# Side-chain swaps in a minibinder against an Arabidopsis ESF1-like protein

A phenylalanine on a target loop was the landmark of this site, with side chains from two binder helices gathered around its ring. The target was EMBRYO SURROUNDING FACTOR 1-like protein 2 from Arabidopsis thaliana, and its partner was an 83-residue minibinder.

Target sequence: RCVGSTIGRSSKIYIPLCFHNNCIHPFKDDCWCCLAAGTKKDWCWLEKDFPDAKELCMKTCTRKI

Starting binder: SFKNFLANLRRPFDAIASAVRQGKSDLSLEEEIVIIETMLAMARAGWQSAIEIGEAKAGEREFRSLDRRIERLLAALEVELNN

Predicted starting complex, target first:
Amino acid sequence: RCVGSTIGRSSKIYIPLCFHNNCIHPFKDDCWCCLAAGTKKDWCWLEKDFPDAKELCMKTCTRKI
Amino acid sequence: SFKNFLANLRRPFDAIASAVRQGKSDLSLEEEIVIIETMLAMARAGWQSAIEIGEAKAGEREFRSLDRRIERLLAALEVELNN
């Protein structure tokens, strides 16, 4: 891989499952979306509907499976 | 805007793709596939919405680039799963 990489301990990179985006309809609203949802349509919580959208995403969006 | 949506989706995709390629992802292969499938579905849902509201052309190049990159990674992961 990269020659500049050190021999240091290989550590796993934490992959956040929730990310902030502007929602699909109409790309104006702020929302937090779950990457572990698969192909389901309810990926996201709108901040205007859920002031705690980030926290809801983090509690609900888990790695299982 | 649709372009902003794509940029905000591209950012986590690039980070995840880099971690996966370096072998530094903390996810199992199956979990990686679910996440990449989700991102592909989100991008394609966004494309359909952009068509409906007349923003598709403004972000078409960015969408096609992102869709291709996500599809390529997903295909590679699915091959790995079947080996």
């Amino acid at each position: 891989r990269c020659v500049g990489s050190t021999i240091g301990r290989s550590s796993k990179i934490y992959i956040p499952l929730c990310f902030h985006n502007n929602c699909i309809h109409p790309f104006k609203d702020d929302c937090w979306c779950c990457l572990a949802a698969g192909t389901k349509k309810d990926w996201c919580w709108l901040e205007k509907d859920f002031p705690d959208a980030k926290e809801l995403c983090m509690k609900t969006c888990t790695r299982k499976i | 805007s649709f372009k902003n949506f794509l940029a905000n989706l591209r950012r986590p995709f690039d980070a995840i793709a880099s971690a996966v390629r370096q072998g530094k992802s903390d996810l199992s292969l199956e979990e990686e596939i679910v996440i990449i499938e989700t991102m592909l579905a989100m991008a394609r849902a966004g494309w359909q919405s952009a068509i409906e509201i007349g923003e598709a052309k403004a972000g078409e190049r960015e969408f096609r680039s992102l869709d291709r990159r996500i599809e390529r990674l997903l295909a590679a992961l699915e091959v790995e799963l079947n080996n």

No experiments stand behind these structures or binding outcomes; all are computed predictions. Each variant was built on and compared with the best design so far, which I'll call the template.

## The aromatic patch and its flanks

At the start, binder F2, F5, S49, A50 and I53 surrounded target F27, while binder L9, P12 and M42 covered target F19. The loop between binder helices 1 and 2 ran along target K12 to I15.

Carrying S1F/L9H/D26Y, the binder was predicted to attach less firmly. Binder S1 had made backbone hydrogen bonds to target N22 and F27, whereas F1 only leaned on target K28. The more polar H9 gave up leucine's contact with target F19. Binder Y26 traded a backbone hydrogen bond to target R63 for one to I13. The losses around the aromatic patch plausibly outweighed any gain, and the template stayed.

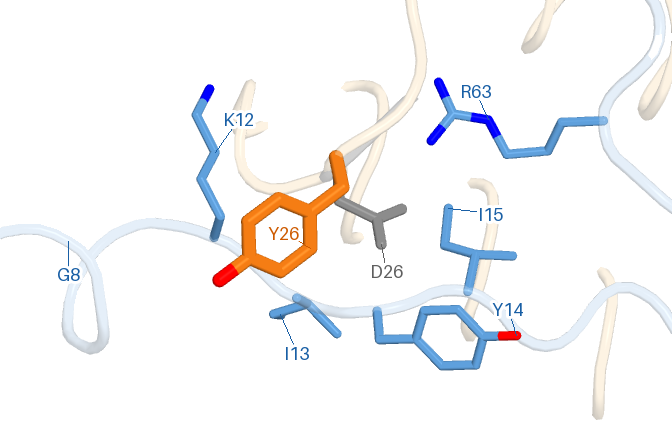
D26Y, with the old side chain in gray, the new one in orange, and target residues including K12, I13, Y14 and R63 in blue. Here and below, any dashes link polar atoms that lie close in one sampled model; some don't hold up in repeat predictions, and the text doesn't count them.

Applied to the template, I16W/A50L was about binding-neutral in the model and was not kept. Binder position 16 still touched target I15, and position 50 still touched target F27. Both seemed to have room for larger hydrophobic side chains, but the extra bulk found no new partners.

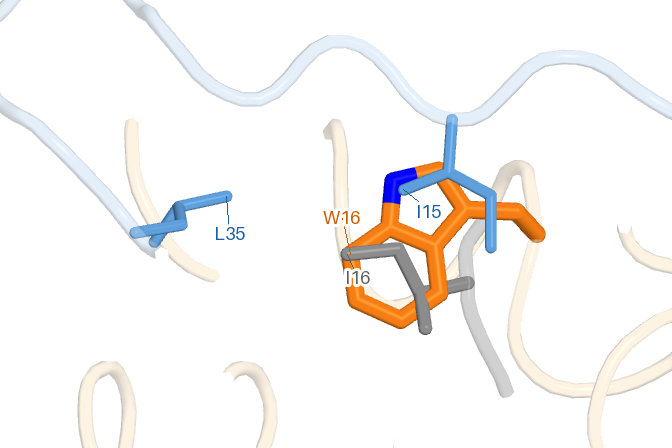
I16W beside target I15 and L35.

Versus the template, F2W/T38I probably bound worse, as computed, and was dropped. Binder W2 stayed on target F27. Binder T38 had hydrogen-bonded to the backbone of target L35 and G38, while I38 merely rested against target L35 and A36. Isoleucine keeps threonine's branching but lacks its hydroxyl, making that swap the likelier suspect.

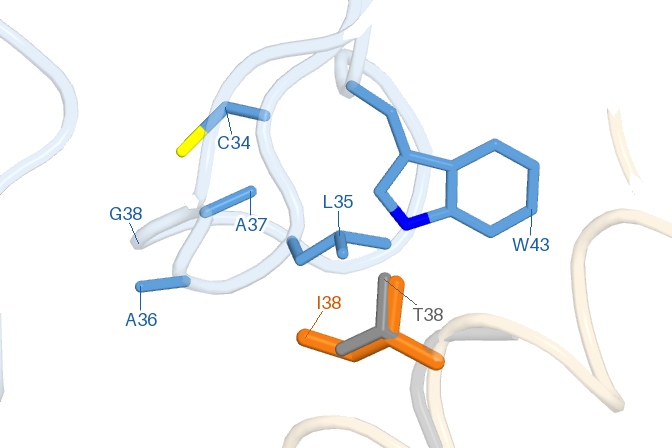
T38I with target C34 through G38 and W43.

## The asparagine pair and the connecting loop

Taken as a set, N4T/F5Y/R21K/Q22S appeared binding-neutral in the prediction, so the template stood. Binder T4 settled against target N22, which N4 had only grazed. Y5 retained target N21, N22 and F27 but lost target I24. Binder K21 and S22 had no lasting target contacts.

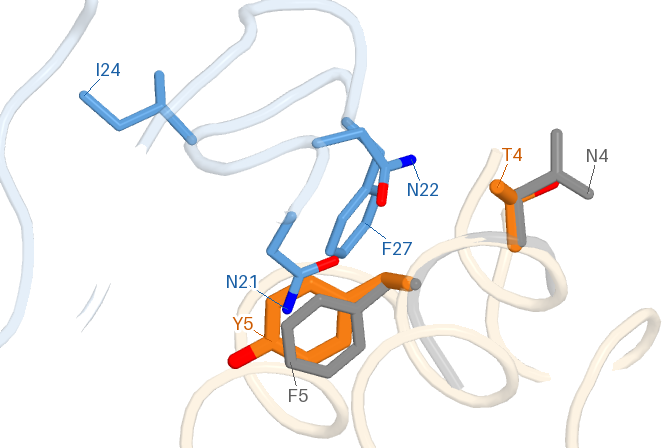
F5Y and N4T near target N21, N22, I24 and F27.

The binder bearing I16L/R21N/D26E/E31Q was predicted to perform like the template and was set aside. L16 kept the contact with target I15. Binder E26 lost the backbone hydrogen bond to target R63, and neutral Q31 gave up the salt bridge to that arginine. Q31 instead hydrogen-bonded to the backbone of target I65, which may have compensated.

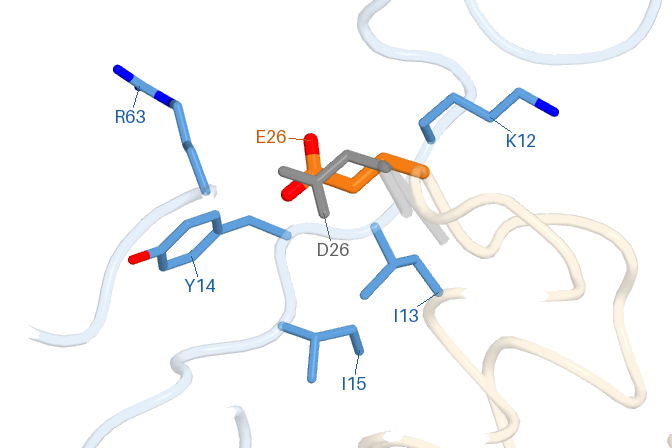
D26E alongside target K12, I13, Y14, I15 and R63.

Following F5Y/K24R, the target was expected to be bound slightly better, and this variant became the template. Binder Y5 kept phenylalanine's contacts, this time including target I24, and added packing against target N22. Binder R24 preserved the backbone pairing with target I13 and gained a hydrogen bond to the backbone of target S11, a good use of arginine's long reach. F5Y had already appeared in a neutral variant, so the gain may have depended on R24 or on the combination.

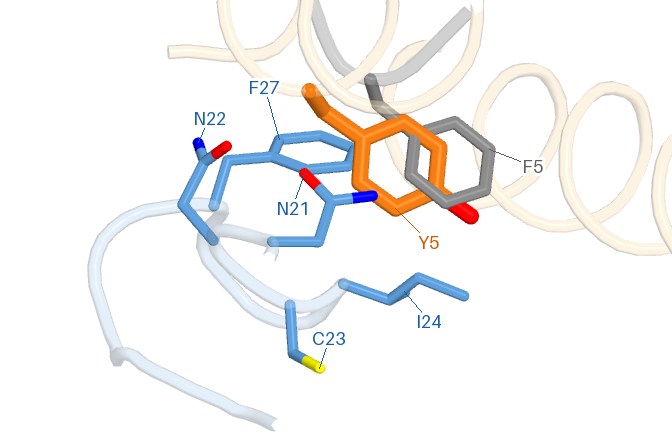
F5Y among target N21, N22, C23, I24 and F27.

## The rim along helix 2

Carrying E30R/A58R, the binder was predicted to attach slightly more firmly, and both swaps were kept. Neither original residue had a stable target contact. Afterward, binder R30 just brushed target I65 and R58 still had no partner. Hydrogen bonds appeared from binder Y5 to target N21 and from binder S49 to target I24, but the arginines' own contacts did not explain the gain.

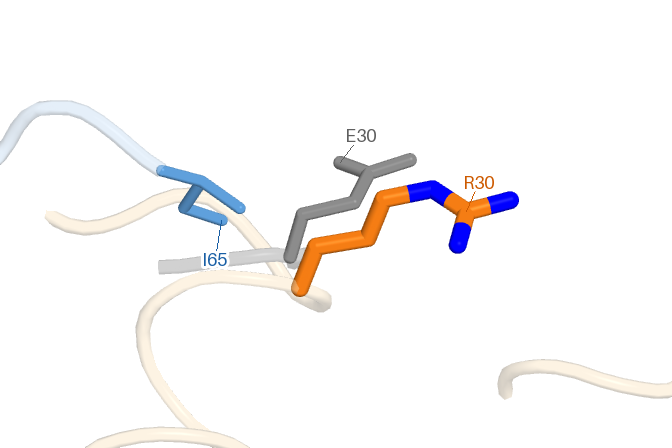
E30R near target I65.

Applied to that template, G23E/V34R/I36L/L40R favored binding in the model and was carried forward. Binder V34 had touched only target A36. R34 hydrogen-bonded to the backbone of target A36 and A37 and also lay against target G38 and I65. Binder E23 lost glycine's backbone hydrogen bond to target K12, and positions 36 and 40 stayed off the interface. Arginine suits a loop's exposed carbonyls, so R34 was a plausible contributor, though never tested alone.

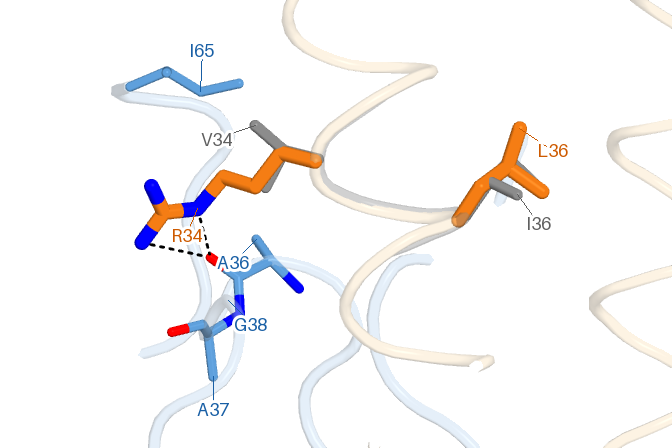
V34R and I36L with target A36, A37, G38 and I65.

## Helix 1 and the turn into helix 2

Versus the updated template, L9V/L27P was predicted to bind far worse and was discarded. Binder L9 had covered target F19, and L27 had lain against target I15 and R63. The variant could not be placed reliably, so its contacts were unknown. Valine's shorter reach or proline's constraint on the loop could have been responsible.

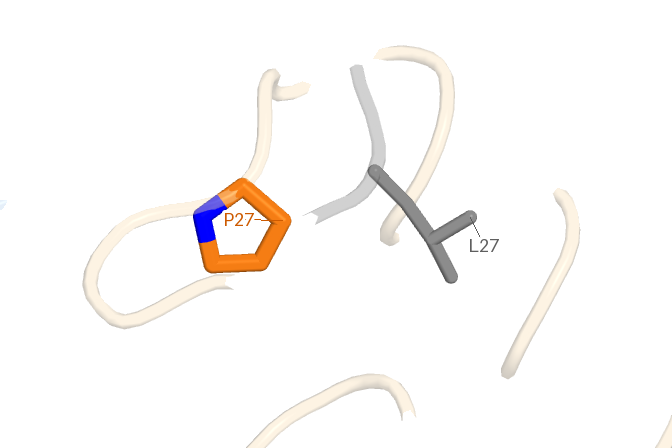
L27P, with the old binder laid onto the new pose and no target residue near enough to draw.

Taken together, N4F/R21N/L29V appeared to favor binding slightly in the prediction, and the variant became the template. Binder N4 had by then been hydrogen-bonding to target N22, which F4 only skimmed. Binder positions 21 and 29 had no persistent contacts before or after, and R34 lost its hold on target A37 and G38. The contacts offered no explanation for this improvement.

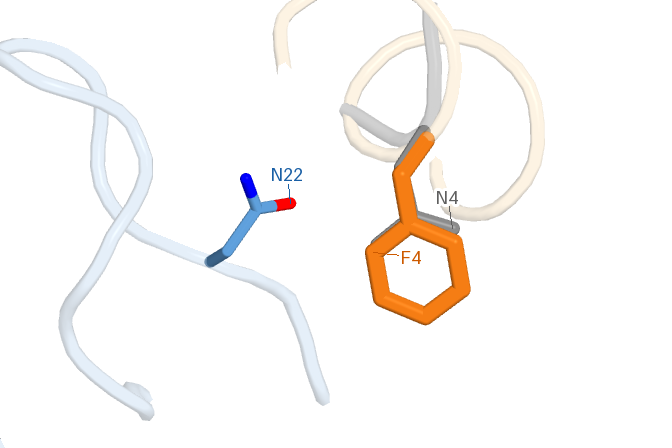
N4F beside target N22.

## The inner faces of both helices

The binder bearing P12L/I35L underperformed the template by a wide computed margin and was rejected. Binder position 12 still touched target F19 and L35, and binder position 35 still touched target L17 and L35. Farther off, binder S1 and Y5 lost their backbone hydrogen bonds to target N22. Removing a helical proline or moving a side-chain branch may have altered how the helices sat, even with the hydrophobic partners unchanged.

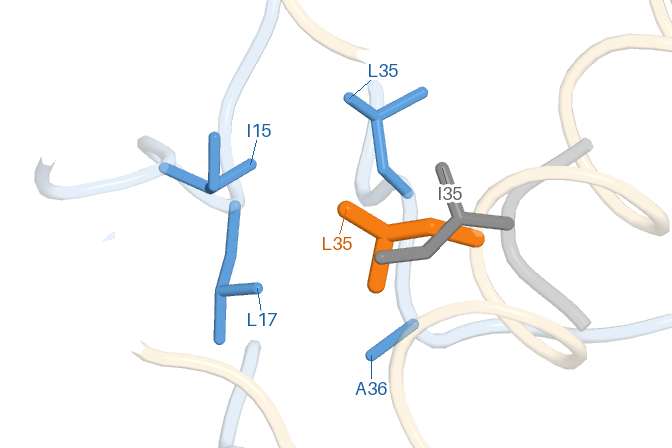
Binder I35L against target I15, L17, L35 and A36.

Following R34L/T38W, the target was expected to be bound worse, and the template stayed. Binder position 34 moved from target A36 to I65. W38 replaced threonine's hydrogen bonds to target L35 and G38 with one to the backbone of target C34. The whole binder shifted, and its S1 and F2 let go of target F27. The indole may have been too large for the spot, and this was again a variant lacking threonine's hydroxyl.

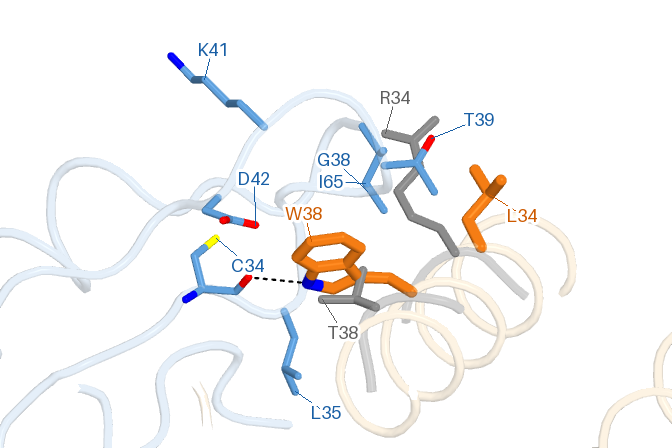
T38W and R34L with target residues including C34, L35, G38, T39 and I65.

Carrying Y5Q/Q22I/M42E, the binder was predicted to attach far less firmly, and nothing was kept. Binder Y5 had spanned target N21, N22, I24 and F27, but Q5 held only I24. Binder E42 left target F19 for W43, while I22 made fuller contact with target I13. Binder S1 and F2 again lost target F27. Removing a ring and putting a charge into a hydrophobic patch were both plausible costs.

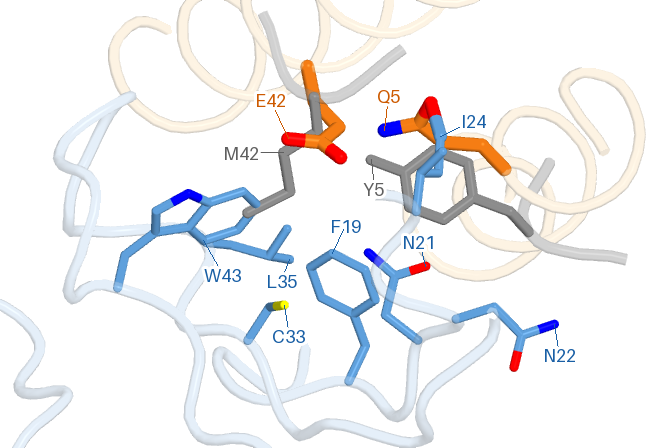
Y5Q and M42E with target residues including F19, I24, F27 and W43.

Applied to the template, F4T/I53T was roughly binding-neutral in the model and was not adopted. Binder T4 rested against target N22. I53 had covered target P26 and F27, whereas the smaller T53 scarcely reached F27. Binder E55 picked up contact with that ring, perhaps offsetting the loss.

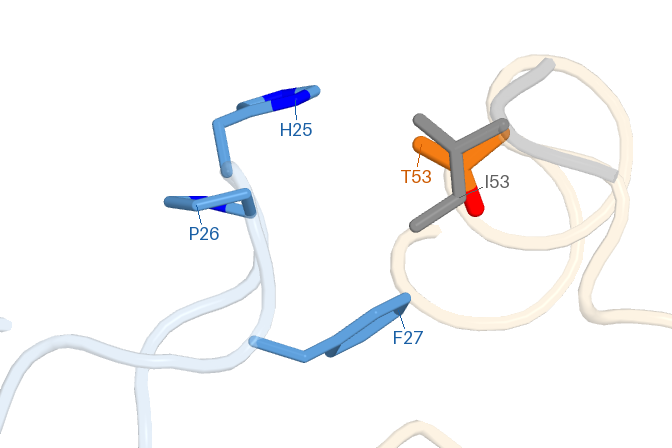
I53T near target H25, P26 and F27.

## The whole interface

The best design combined F5Y/K24R, E30R/A58R, G23E/V34R/I36L/L40R and N4F/R21N/L29V. It was predicted to bind far better than the starting binder, with moderate confidence in the modelled interface.

Final binder: SFKFYLANLRRPFDAIASAVNQERSDLSVREEIRILETMRAMARAGWQSAIEIGEAKRGEREFRSLDRRIERLLAALEVELNN

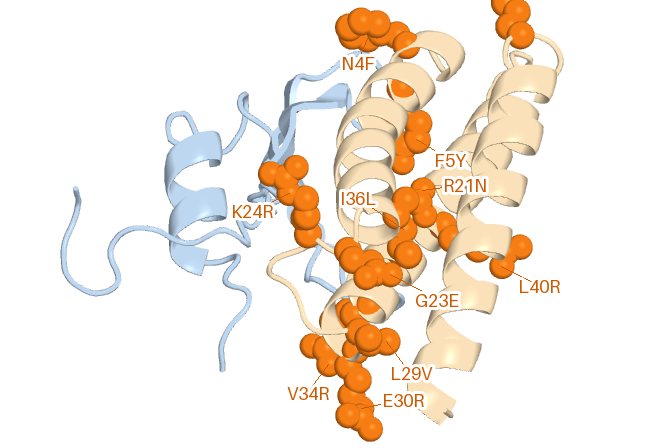
The final complex, with the target in pale blue, the binder in pale orange and side chains that differ from the start as orange spheres.

The predictions favored hydrophobic cover across the site: aromatic binder residues 2 and 5 on target F27, binder L9, P12 and M42 on target F19, binder I35 on target L17 and L35, and binder L27 on target I15. Around that core they favored hydrogen bonds to the target backbone, from a small hydroxyl side chain at binder 38 and an arginine at 24. Arginines at binder 30, 34 and 58 also accompanied gains, while positions 4, 16, 50 and 53 tolerated change.

No swap was tested alone, so the warnings are inferences. The predictions argued against replacing binder L9 or T38, placing proline at 27, pairing leucines at 12 and 35, or making positions 5 and 42 polar and nonaromatic. They also favored preserving the binder's N-terminal backbone hydrogen bonds to target N22 and F27, which several of the poorer variants disrupted.